Substitutions in a minibinder against Eikenella branched-chain amino acid dehydrogenase

A loop histidine, its ring available for both packing and hydrogen bonding, marked the site on the target, branched-chain amino acid dehydrogenase from Eikenella. All structures and binding outcomes here were predicted by computation, and none came from an assay.

Target sequence: MSKIVSKSEIAKKFHNGMKIMVGGFANTGCPERLVDIIVEHGFNNLEVISNDAGDPGITIGKIFDNQQVAISHHSHIGMNPPVSDLVHSGKLKLTLYPQGTLAEKIRAGGAGLGGVLTKSGLGTIAEEGRKVMEVDGEKYIFEPPFRAEIALIRAHKADKLGNLVYKGAARNFNAAMATAADLVIVQADEIVEVGELDPEAIITPGVYVDMILSNEEA

Starting binder, 70 residues: MMELVMELIKMSMEEVREIFEKMDNDTLEEIEIEVIYLIERIDELGLSEEEKDRLYDIQFVVNMVLYYRF

That histidine was target H76. From the binder's fourth helix, Q59, F60 and N63 gathered around it, flanked by Y56, Y67 and Y68. The binder's third helix laid E32, I36 and I39 along target L96 to Q99, with binder Y37 against target I125. Each variant was made from the incumbent, the best design up to that point, and all substitutions were in the binder.

Variant 1. If E30L, Y56H and N63G went ahead, the incumbent was predicted to remain the better binder. The variant could not be placed reliably. Binder Y56 had rested on target I77 and S84, and binder N63 had touched target H76 and hydrogen-bonded to target Q99, while binder E30 had no steady partner. Glycine removes the amide and tends to loosen helices, which may have contributed.

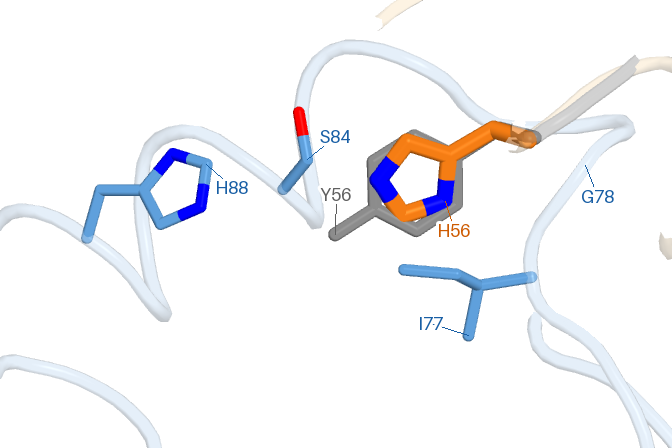
Y56H overlaid on the earlier pose near target I77, S84 and H88, with the old side chain gray, the new one orange and target residues blue. These views use one predicted model apiece and draw its polar contacts as dashes; the description keeps to bonds found in a majority of the models.

Variant 2. The computed outcome of E29Y, E32K and E40D was a loss of binding, with no dependable pose. Binder E32 had lain against target P98 and hydrogen-bonded to the backbone of target Q99. Lysine cannot accept a hydrogen bond as a carboxylate does, a plausible cause, since binder E29 lacked steady contacts and binder E40 only grazed target L96.

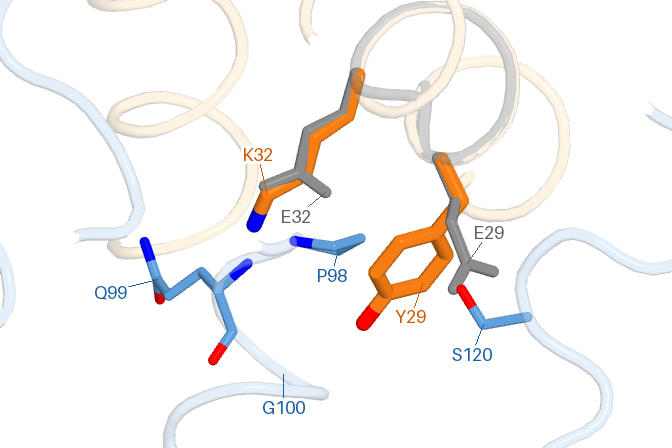
E32K and E29Y overlaid on the earlier pose, with target P98, Q99 and S120.

Variant 3. Carrying I33T and D43Y, the binder was predicted to bind worse than the incumbent, and its placement was uncertain. Binder I33 had brushed target P98, S120, G121, T124 and A126, whereas binder D43 made no lasting contact. The smaller, more polar threonine may have covered that patch poorly, though such light contacts explained little.

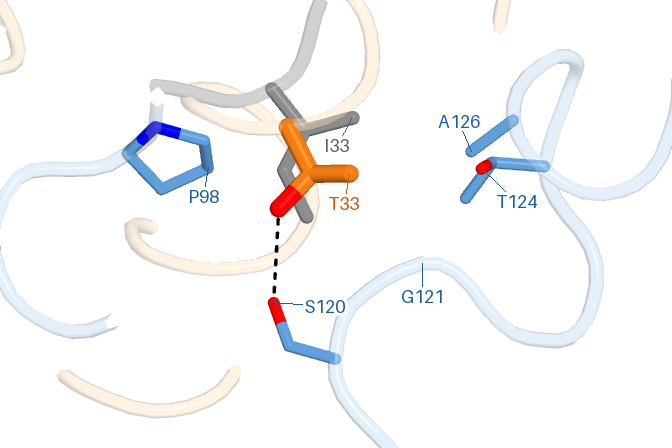
I33T with target P98, S120, T124 and A126.

Variant 4. By the model's reckoning, the Y37I, Q59Y and F60H variant was a weaker binder than the incumbent. No trustworthy pose emerged. Binder Y37 had leaned on target I125, binder Q59 had hydrogen-bonded to the backbone of target S75, and binder F60 had covered target H76, G78 and M79. A bulky ring at 59 beside a smaller, polar one at 60 may have fitted this loop badly.

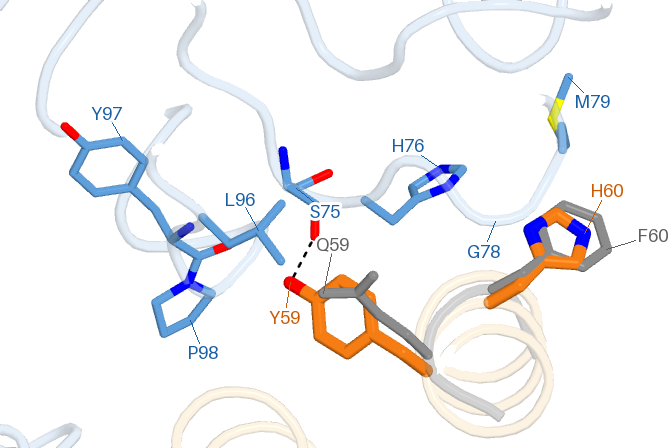
Q59Y and F60H with target S75, H76, G78 and M79.

Variant 5. For the E34F, E40L and D43Y variant, predicted affinity improved. Binder L40 nestled against target L94 and L96, where glutamate had only skimmed the latter. Binder Y43 reached target S84 and H88 and hydrogen-bonded to target D85, while binder position 34 still had no steady contact. Leucine plausibly suited the nonpolar strand, and tyrosine offered the acidic D85 a donor in place of a like charge. Elsewhere, binder Y56 gained target G78 and P81, although binder Q59 lost its bond to target S75. All three substitutions were carried forward.

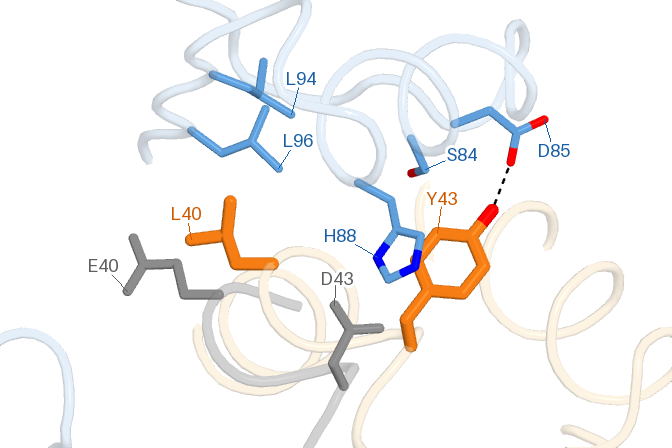
D43Y and E40L with target S84, D85, H88, L94 and L96.

Variant 6. Had I33T, Q59H and F60Y been adopted, the incumbent would have been the far better binder, according to the prediction. The variant found no reliable position. In the incumbent, I33 sat on target P98 and A126, binder Q59 hydrogen-bonded to the backbone of target I77 and G78, and binder F60 covered target G78 and M79. With both helices altered, the cause remained open.

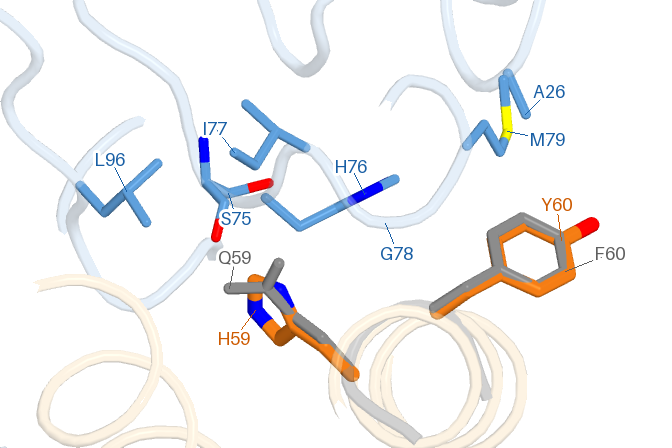
F60Y and Q59H overlaid on the earlier pose, with target S75 to M79.

Variant 7. The modelled outcome of I36W, Y43S and F60Y was a large loss of binding, without a credible pose. Binder I36 had fitted against target L96, Y97 and P98, where tryptophan may have been too large. Serine at binder position 43 was probably too short to reach target D85 and H88, and binder position 60 brought a hydroxyl to the ring that had faced target G78 and M79.

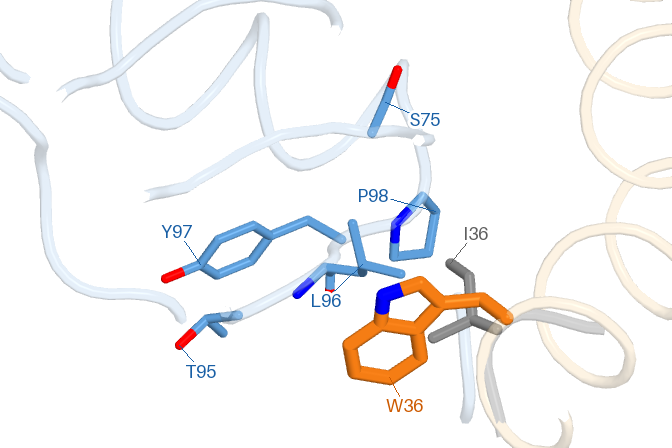
I36W overlaid on the earlier pose, with target L96, Y97 and P98.

Variant 8. Carrying I36T, Y43F and Y68R, the binder was expected to bind far worse than the incumbent, and its pose was unresolved. Threonine offered less nonpolar surface to target L96, Y97 and P98, phenylalanine lacked the hydroxyl for target D85, and arginine replaced a ring that had rested on target F25. Any of these could have mattered.

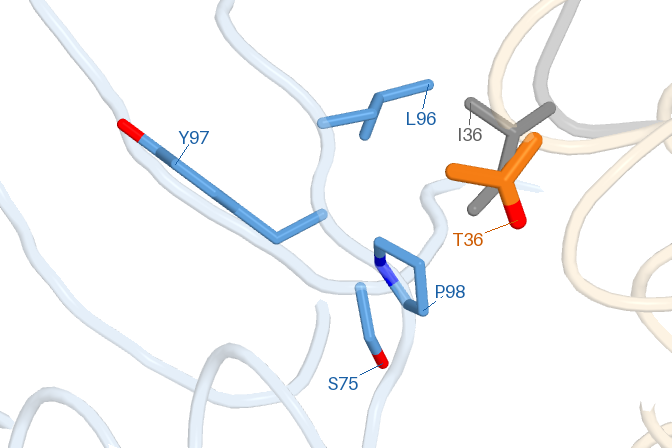
I36T with target S75, L96, Y97 and P98.

Variant 9. The model rated the E29Y, E32S and Y56K variant a much weaker binder than the incumbent and could not seat it with confidence. Binder E29 had only grazed target S120. Serine probably fell short of the bond from binder E32 to the target Q99 backbone. Flexible lysine seemed a poor stand-in for binder Y56, which had spanned target I77, G78 and P81 and hydrogen-bonded to target S84.

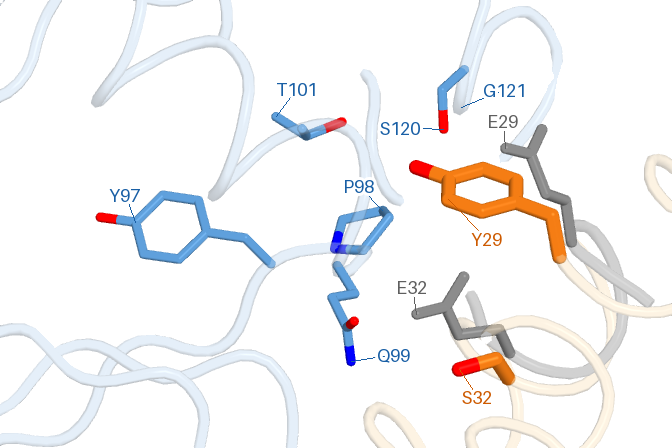
E29Y and E32S overlaid on the earlier pose, with target P98, Q99 and S120.

Variant 10. For the I39V, Q59H and F60Y variant, computed affinity rose sharply. Binder V39 kept target I77 but released target L96. Binder H59 stayed against target H76 and hydrogen-bonded to the backbone of target S75 instead of I77 and G78, while binder Y60 added target H76 to G78 and M79. Binder N63 gained hydrogen bonds to target N51, S75 and Q99, although binder Y67 lost its bond to target G100 and binder Y68 left target F25. The richer polar network may explain the gain. Variant 6 had shared Q59H and F60Y, so the contrast lay in keeping I33, adding V39, or both. This became the incumbent.

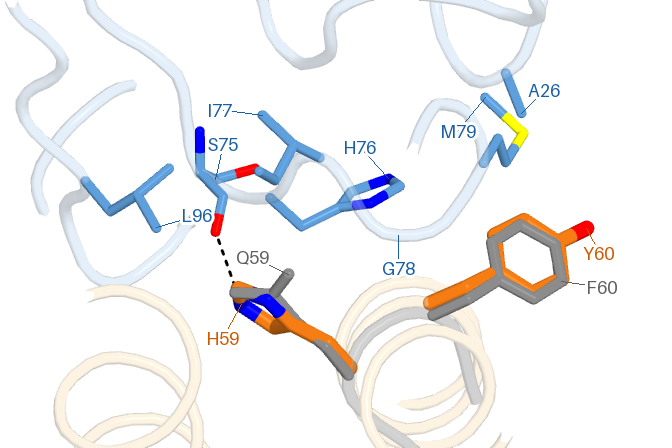
Q59H and F60Y with target S75 to M79.

Variant 11. If E32Y, Y67H and F70N went in, the incumbent was predicted to stay far ahead. No convincing pose was found. Binder Y67 had lain among target F25, Q99 and N172 and hydrogen-bonded to the backbone of target A169, a reach histidine probably lacked. The carboxylate that bonded to target Q99 was also gone, whereas binder F70 had scarcely met that residue.

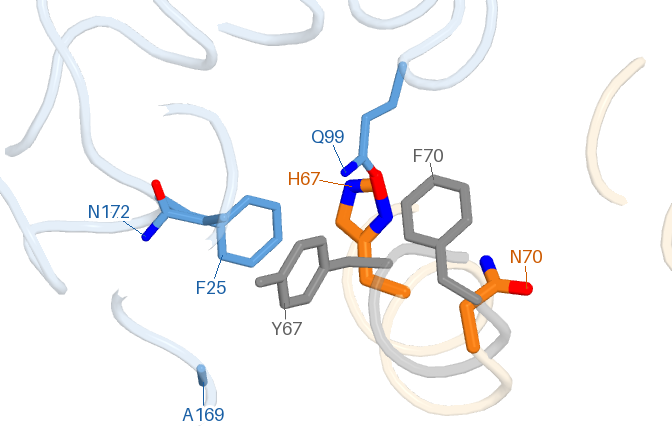
Y67H and F70N with target F25, Q99, A169 and N172.

Variant 12. The predicted outcome of E29T, E32R and L66Q was a steep loss of binding, with the placement in doubt. Binder E29 had by then formed a hydrogen bond to target S120, and binder L66 had lightly touched target Q99. Removing both glutamates likely cost the bonds to target S120 and the target Q99 backbone, with arginine also reversing the charge.

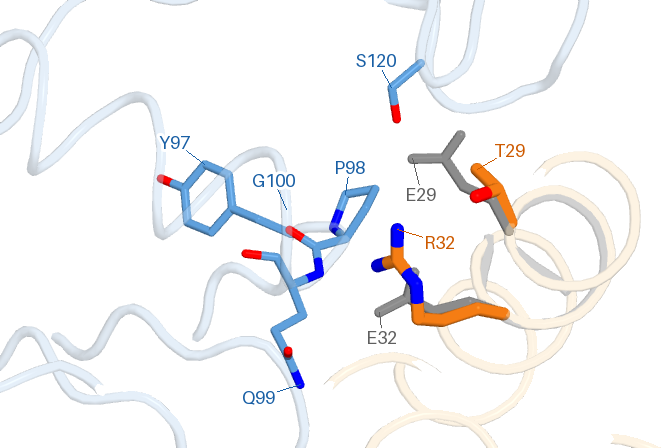
E32R and E29T overlaid on the earlier pose, with target P98, Q99 and S120.

Variant 13. Carrying I42L, Y56M and N63Y, the binder bound far worse than the incumbent in the model. Binder L42 grazed target S84, as isoleucine had. Binder M56 met target I77 but gave up target G78, P81 and the hydrogen bond to S84. Binder Y63 still bonded to target N51 and S75, but no longer to Q99, and it met target F25 while binder M64 and Y67 lost that contact. The larger ring may have displaced its neighbours.

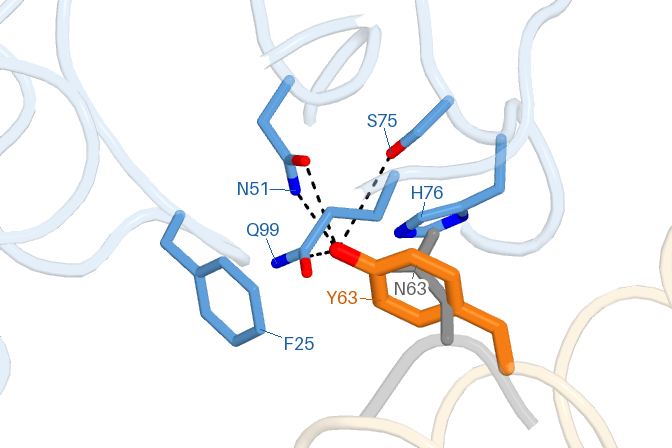
N63Y with target F25, N51, S75, H76 and Q99.

Variant 14. By the model's estimate, the L40V, Y56I and Y67M variant was a much weaker binder than the incumbent. The shorter binder V40 lost target L94 and hardly reached L96. Binder I56 and M67 kept the tyrosines' packing partners but lost their hydrogen bonds to target S84 and A169, respectively, and binder N63 lost its bond to target N51. A new backbone bond from binder M67 to target Q99 apparently did not compensate.

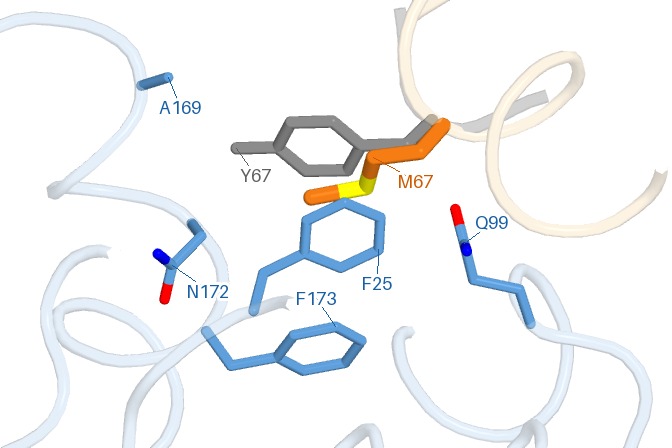
Y67M with target F25, Q99, A169 and N172.

Variant 15. For the I36R, L40W and M64Y variant, predicted affinity fell steeply, and the binder adopted a different pose. Binder positions 36 and 40 left the target strand around L96, with R36 meeting target H76, G78 and M79 and W40 meeting target F25 and A26. Binder position 64 moved from target F25 to I125. The original fit probably could not accommodate the added charge and bulk.

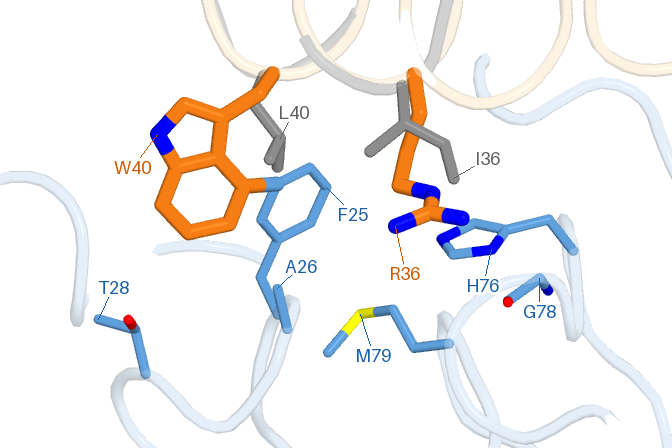
I36R and L40W with target F25, A26, H76 and M79, the old binder overlaid on the new pose.

Variant 16. With M11F and M13K in place, the incumbent was predicted to be outperformed. Neither binder position, 11 in a loop or 13 in the second helix, touched the target steadily before or after. Binder H59 moved its backbone partner from target S75 to I77 and gained packing against target I77 and G78. The effect may have been indirect, and the contacts did not show how it arose. Both substitutions were kept.

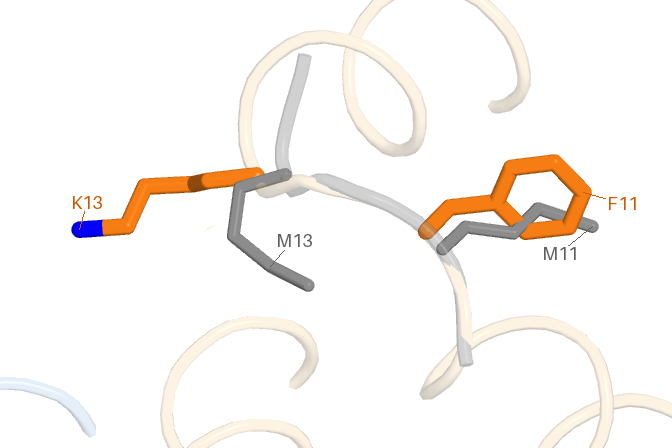
M11F and M13K, with no target residue near enough to be drawn.

Variant 16 was the best design overall, with a confidently modelled interface and far better predicted binding than the start. It carried M11F, M13K, E34F, I39V, E40L, D43Y, Q59H and F60Y.

Final sequence: MMELVMELIKFSKEEVREIFEKMDNDTLEEIEIFVIYLVLRIYELGLSEEEKDRLYDIHYVVNMVLYYRF

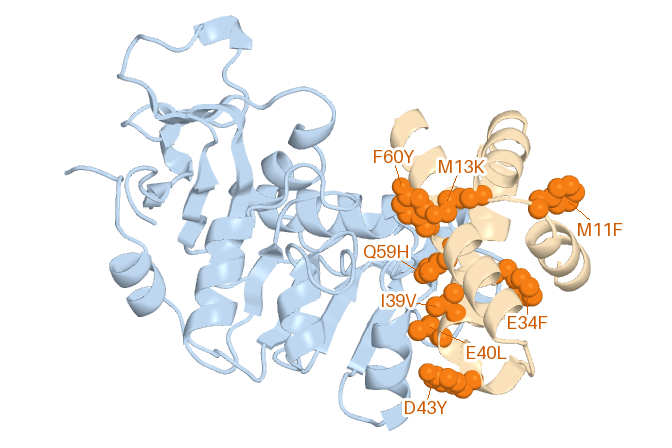
The final complex, with the target pale blue, the binder pale orange and side chains that differ from the start as orange spheres.

Because substitutions always came in groups, the preferences at single positions remained inferences. On the binder's third helix, the predictions favored medium-sized aliphatic side chains: I33, I36 and L40 along target L94 to P98, and V39 against target I77. Hydrogen bonds bracketed this nonpolar stretch, from binder E32 to the target Q99 backbone and from binder Y43 to target D85.

On the fourth helix, they favored polar rings and a compact amide: binder H59 and Y60 against the target H76 loop, and binder N63 bonding to target N51, S75 and Q99. Tyrosine was preferred at binder position 56, bonding to target S84, and at 67, joining binder M64 on target F25. The predictions disfavored variants that replaced binder E32, Y56, N63 or Y67, put threonine at 33 or 36, brought bulk or charge to 36, or exchanged binder L40 for valine or tryptophan.